# Designing a minibinder against the mRNA interferase MazF

The binder covered a surface of the bacterial mRNA interferase MazF made of a largely hydrophobic helical stretch, with an arginine near one end and a phenylalanine at the other, and a neighbouring, more polar loop.

Target sequence: MKRGDVVLVSGKGDYGKSRPAVVVQADYFAEYLGSLTVVPFTSDVASEISIRVTIEANAANGLREKSQLMTDKIQTYPRAKVFGPIGTLEADQMVQLDRALIVFLQLAATLFASSPTVPLSSQGTDP

Starting binder, 70 residues with three helices: HKNYPMPEGLADNAMHLALVIAGTRPSDFSEKELQEIKDKAVEEFSKTGKILKAVDEGEKEIRKLVAERQ

Computed backbone of the complex, before any changes:
Amino acid sequence: MKRGDVVLVSGKGDYGKSRPAVVVQADYFAEYLGSLTVVPFTSDVASEISIRVTIEANAANGLREKSQLMTDKIQTYPRAKVFGPIGTLEADQMVQLDRALIVFLQLAATLFASSPTVPLSSQGTDP
Amino acid sequence: HKNYPMPEGLADNAMHLALVIAGTRPSDFSEKELQEIKDKAVEEFSKTGKILKAVDEGEKEIRKLVAERQ
Repeated sequence: MKRGDVVLVSGKGDYGKSRPAVVVQADYFAEYLGSLTVVPFTSDVASEISIRVTIEANAANGLREKSQLMTDKIQTYPRAKVFGPIGTLEADQMVQLDRALIVFLQLAATLFASSPTVPLSSQGTDP
Repeated sequence: HKNYPMPEGLADNAMHLALVIAGTRPSDFSEKELQEIKDKAVEEFSKTGKILKAVDEGEKEIRKLVAERQ
């Protein structure tokens, strides 16, 4: 399974309730980890949560209906609970998810968080 | 509703992603220019409630500001 694959994940539930999800971890780590980190879909596309991404169903991605990526519900599943793939997100759909993840996790802002040495206070109260 | 307020922290995050996408840094711009970039993101978010559209508008403003320096 590769980054961008649409997979089925088994939640809790004995009767195989499954949910489509997108693999978001780098491919390299699949060799070393017994788990996969994914972003699940919901069919509730009316949600107004601003960092969720609406994806049209198509033959490439394997979705049965228009769905919303729940960026805020990023999860890690044991490999035994991940099935498929059923398709792959197209490159532009994956870029949208990647950008949503960067905003949600504040990754771009923290890249600029380092400051130069702060000057001594201009309002010094020393003698 | 056609008006989606954008929290300041979210607007700042959107601006920073737009800066990355455009290949720029905050230090490339004055405080006024950074505010203009952020204001474009806020404006689009207020109309759409969509963070990625807000980021796109910030990027467009950045590219406009860069082009004006030439």

On binder helix 1, L17 lay against target R99, I102 and V103, while H16, L19 and V20 gathered around target F112 with R25 and P26 of the following loop. Binder F45, on helix 2, met target S50. On helix 3, binder I51 and L52 spanned the target's loop and helix.

Each step altered the incumbent, the best design up to that point. Whether binding rose or fell was predicted by computation, as were the structures, and no measurement confirmed either.

## Step 1: N13Y/R25V

N13Y/R25V was predicted to impair binding severely, and the starting design stayed. In helix 1, N13 had touched target Q106, while loop residue R25 had rested on target F112. The variant could not be placed reliably. Crowding by tyrosine or loss of arginine's long side chain could each be responsible.

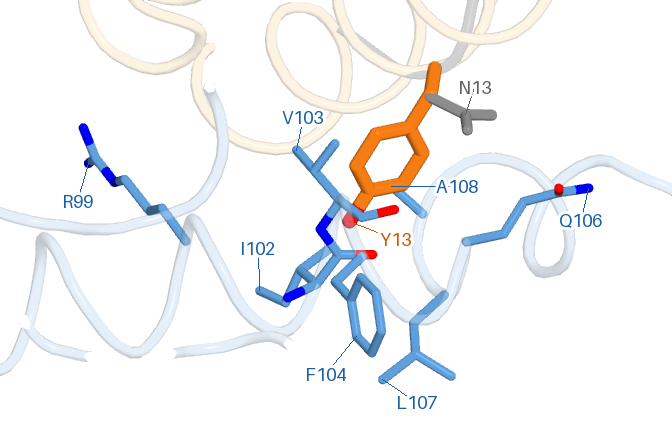
N13Y overlaid on the earlier pose, with the old side chain gray, the new one orange and target residues, including V103 and Q106, blue. These views use one predicted model apiece and draw its polar contacts as dashes; the text counts only contacts that most of the models share.

## Step 2: I51V/E61Y

With I51V/E61Y the modelled interface improved greatly, and both helix 3 substitutions were carried forward. Valine kept isoleucine's contacts with target S50, I51 and V103 and added a backbone-to-backbone hydrogen bond with S50. Elsewhere, binder Y4 gained a hydrogen bond to target E48, and binder L52 reached target A100. The smaller side chain may have let the helix settle closer. Position 61 had no steady target contact before or after, though its contribution was not separated.

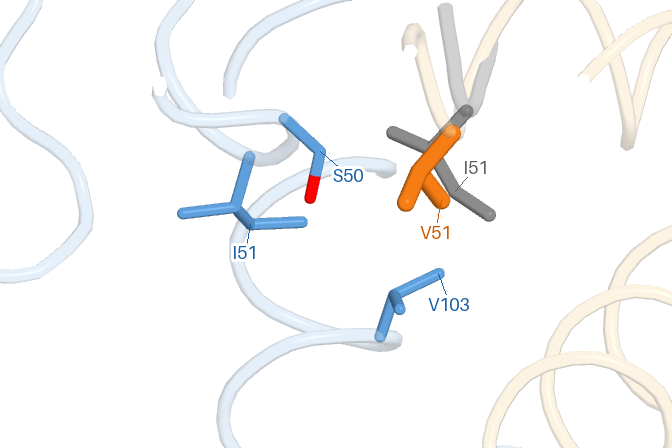
I51V beside target S50, I51 and V103.

## Step 3: F45Y/K50N

F45Y/K50N underperformed the incumbent in silico and was dropped. Tyrosine in helix 2 still met target S50, but asparagine lost the faint contacts that binder loop residue K50 had made around target E48. Binder V51 lost its backbone hydrogen bond and L17 left target V103, which perhaps outweighed a new salt bridge from binder D56 to target R99.

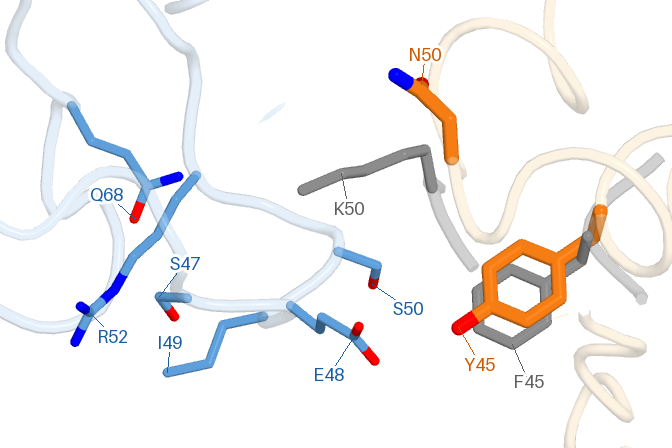
F45Y/K50N with target S47 through S50, R52 and Q68.

## Step 4: I21E/L34Q

I21E/L34Q was predicted to improve binding, and the variant became the incumbent. In helix 1, glutamate lay against target R99 as isoleucine had, and also formed a salt bridge with it, as did binder D56. Glutamate suits an arginine because it offers both methylene groups for packing and an opposite charge. Position 34, in helix 2, had no steady target contact with either side chain, making E21 the likelier, though unproven, cause.

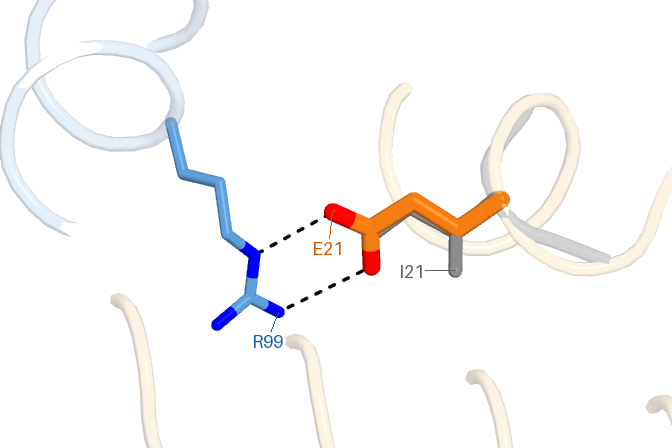
I21E beside target R99, with the old binder overlaid on the new pose.

## Step 5: V51M/D56S

The modelled interface deteriorated sharply with V51M/D56S, so neither helix 3 substitution was kept. Methionine retained valine's contacts, while serine reduced the salt bridge with target R99 to a hydrogen bond. Lost charge pairing is a plausible cause, as is extra bulk at binder position 51.

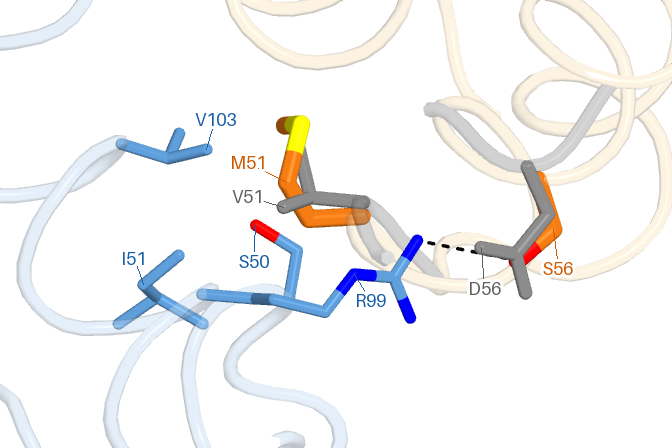
V51M/D56S with target S50, I51, R99 and V103.

## Step 6: Q35E/V66K

Q35E/V66K left predicted binding essentially unchanged, and the incumbent stood. Neither position 35 in helix 2 nor position 66 in helix 3 held a steady target contact before or after, which probably explains why the new charges were tolerated.

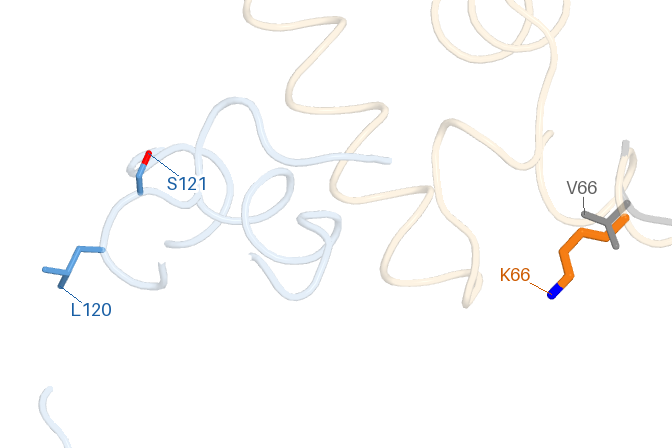
V66K with target L120 and S121.

## Step 7: D28N/V55K

D28N/V55K underperformed badly in silico and was discarded. In helix 3, V55 had only grazed target R99 and V103. Lysine brought a positive charge close to R99, and binder D56 lost its salt bridge there, suggesting repulsion. Loop position 28 made no lasting contact in either form.

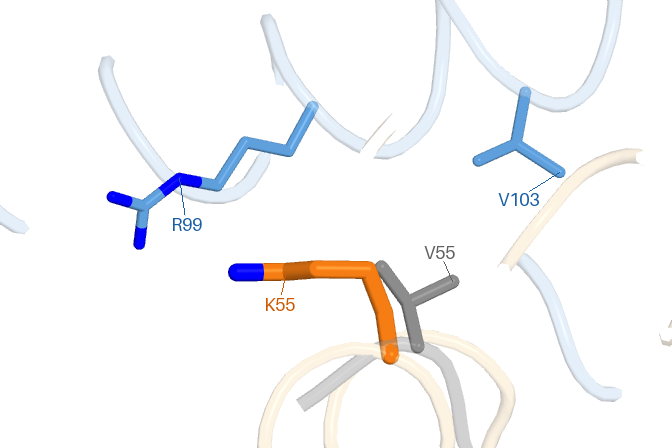
V55K beside target R99 and V103.

## Step 8: H16W/V51F

H16W/V51F was predicted to impair binding greatly and was not retained. Tryptophan in helix 1 added target A108 to histidine's contacts with A109 and F112, and phenylalanine kept valine's partners, but the binder shifted. Its N13 gained hydrogen bonds to the target backbone, while its L17, F45 and L52 lost target V103, S50 and Q96, respectively. The larger rings may have displaced packing that mattered more than the gains.

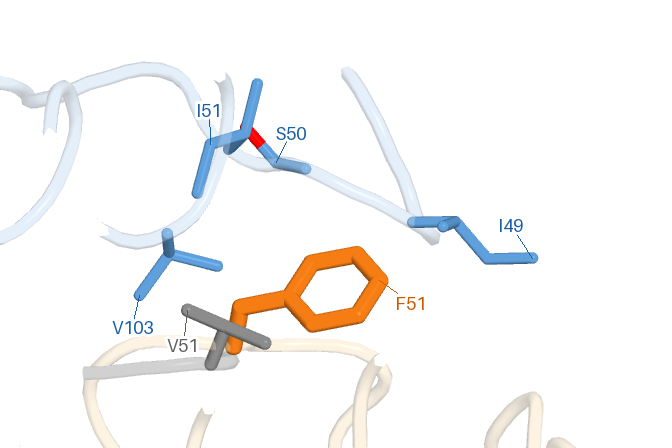
V51F with target I49, S50, I51 and V103.

## Step 9: R25Y/F45T

Under R25Y/F45T the modelled interface deteriorated severely, leaving the incumbent in place. Binder R25 had lain against target F112 and hydrogen-bonded to its backbone, while binder F45 had covered target S50. No dependable pose emerged, possibly because two separate parts of the interface were disturbed together.

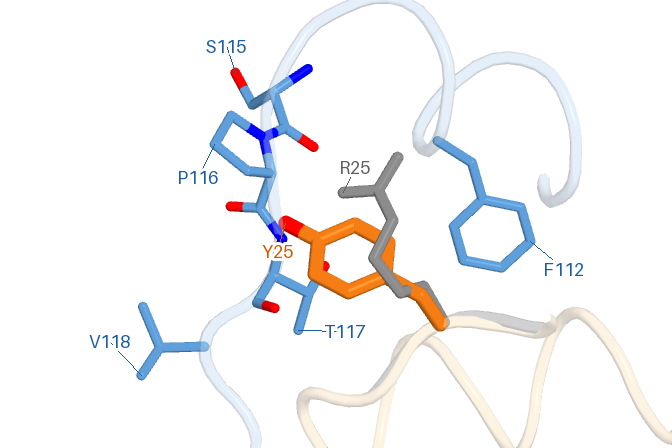
R25Y overlaid on the earlier pose, with target F112 and S115 through V118.

## Step 10: G23L/L52E

G23L/L52E underperformed by a wide margin in silico and was set aside. Binder L52 had nestled against target Q96, R99 and A100, whereas loop residue G23 had no steady contact. The variant's placement was uncertain. Even near an arginine, glutamate may be a poor replacement for hydrophobic packing, although losing glycine could also have strained the loop.

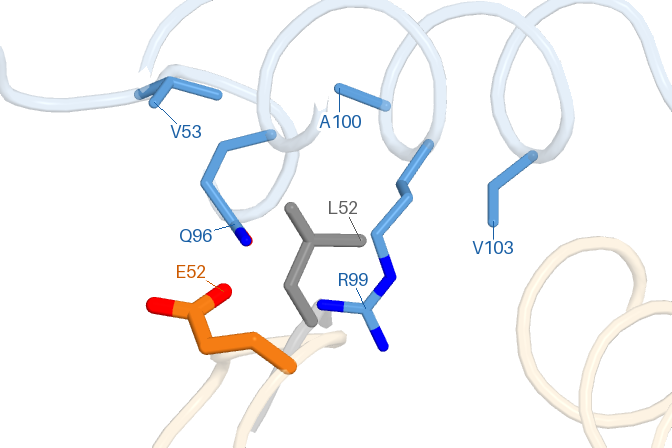
L52E overlaid on the earlier pose, with target residues including Q96, R99 and A100.

## Step 11: V51I/R69Q

V51I/R69Q was predicted to impair binding and was not adopted. The restored isoleucine kept the backbone hydrogen bond, which therefore did not require valine, and added packing against target S50. However, binder L19 lost target F112. Since position 69 in helix 3 had no steady contact in either form, the result suggests that even one extra carbon at position 51 was unfavorable.

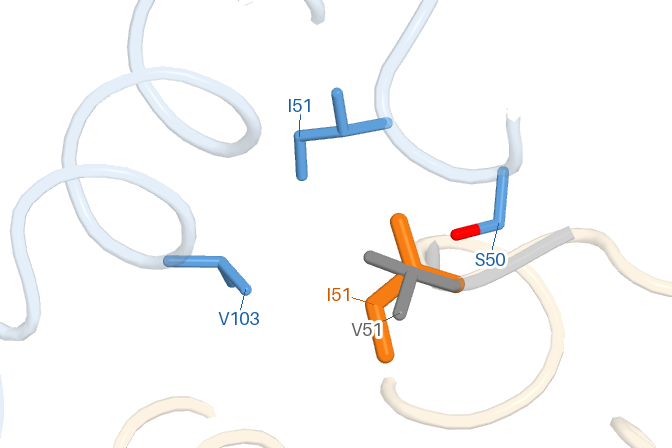
V51I beside target S50, I51 and V103.

## Step 12: E21D/T24K

With E21D/T24K the modelled interface deteriorated greatly, and the incumbent remained. Aspartate preserved the salt bridge to target R99 but lost glutamate's packing against it, so length may matter alongside charge. Binder loop position 24 only brushed target F112 before and after, though its new charge could have contributed.

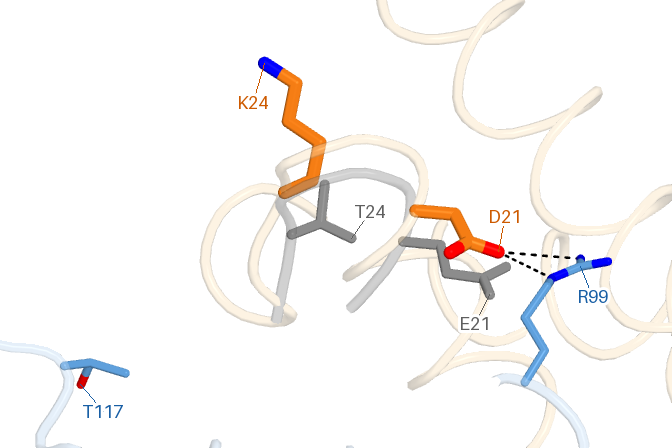
E21D/T24K with target R99 and T117.

## Step 13: L17G/L52K

L17G/L52K heavily underperformed in silico and was rejected. Both leucines had pressed against the target helix around R99, and no reliable pose was found without them. Glycine removes packing and tends to destabilize helices, while lysine might repel R99.

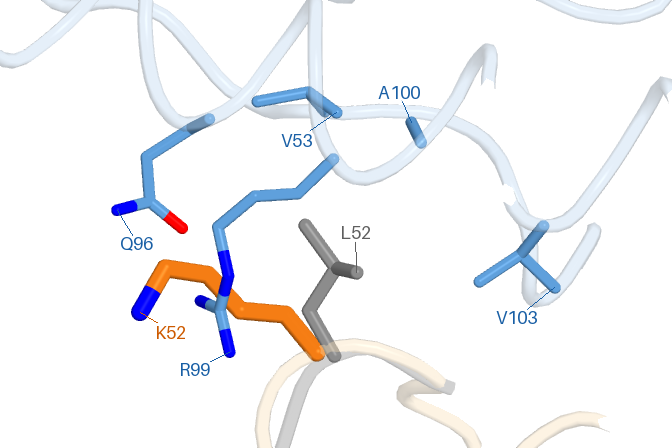
L52K overlaid on the earlier pose, with target residues including Q96, R99 and A100.

## Step 14: L17Y/V51M

L17Y/V51M was predicted to impair binding severely and went no further. Binder L17 and V51 had converged on target V103 from helices 1 and 3. Larger side chains may not have fitted there, but the pose was too uncertain to reveal new contacts.

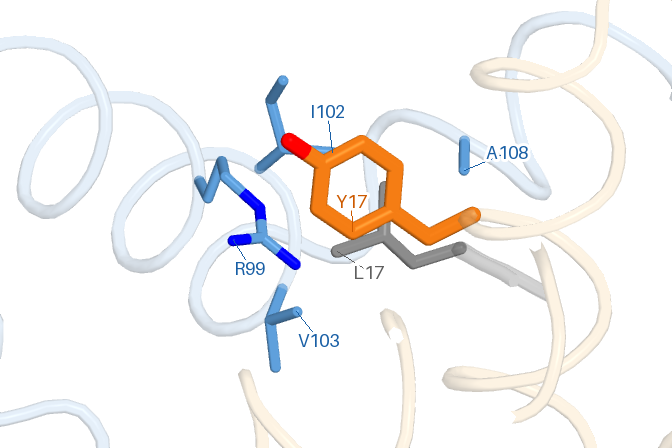
L17Y with target R99, I102, V103 and A108.

## Step 15: V51W/L52T

The modelled interface deteriorated steeply with V51W/L52T, and the incumbent held. These helix 3 neighbours had linked the target's loop and helix, and the variant had no trustworthy placement. Tryptophan may have been too bulky, or threonine too short and polar to replace leucine.

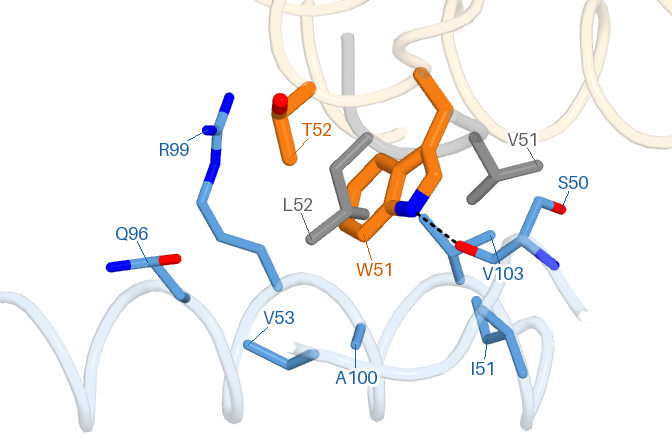
V51W/L52T with target residues including S50, I51, Q96, R99 and V103.

## Step 16: E21R/D28E

E21R/D28E greatly underperformed in silico and was dropped. Binder E21 had paired with target R99, while loop residue D28 had no steady partner. The variant could not be positioned with confidence, and repulsion between the two arginines is the simplest inference.

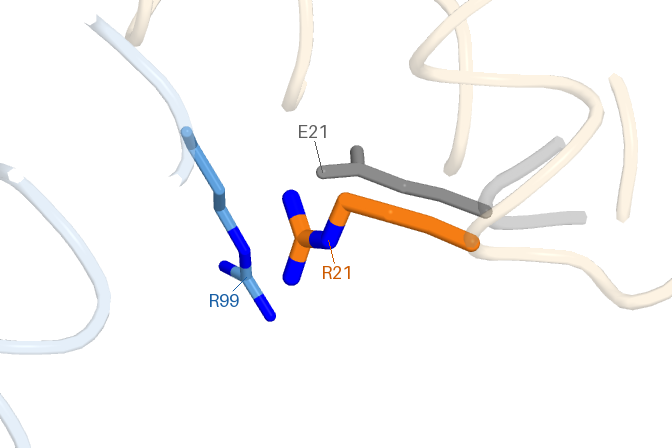
E21R beside target R99.

## The resulting design: I21E/L34Q/I51V/E61Y

The best design arose in step 4 and included the substitutions from step 2. It far outperformed the starting binder in silico, with a confidently predicted interface.

Final sequence: HKNYPMPEGLADNAMHLALVEAGTRPSDFSEKEQQEIKDKAVEEFSKTGKVLKAVDEGEKYIRKLVAERQ

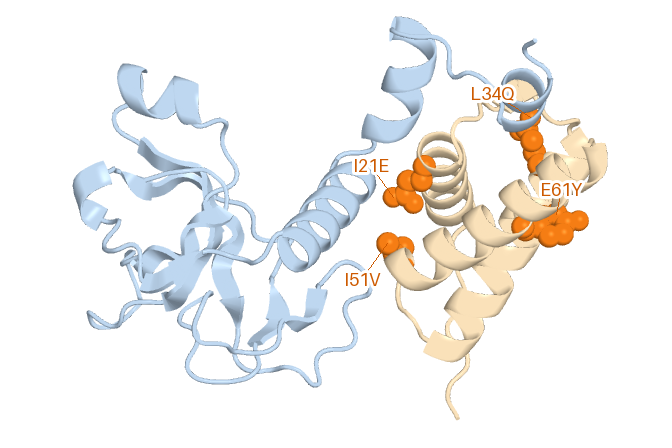
The whole final complex, with the target pale blue, the binder pale orange and the I21E/L34Q/I51V/E61Y side chains as orange spheres.

## What MazF wants from a binder

Substitutions came in pairs, so preferences at single positions remain inferences. The predictions favored aliphatic side chains at the centre: binder L17 and L52 against the target helix, and a compact valine at binder position 51 against target I51 and V103, its backbone bonded to target S50. They also favored acids around target R99, with binder E21 long enough to pack as well as pair, and D56 supplying a second salt bridge.

At the edges, the best model surrounded target F112 with binder H16, L19, V20, R25 and P26, met target E48 with the positive K2 and hydrogen-bonding Y4, and kept the aromatic F45 on target S50.

The predictions disfavored designs with larger side chains at binder position 51, glycine or tyrosine at 17, polar or charged residues at 52, replacements for R25, or positive charge at 21 or 55 near target R99.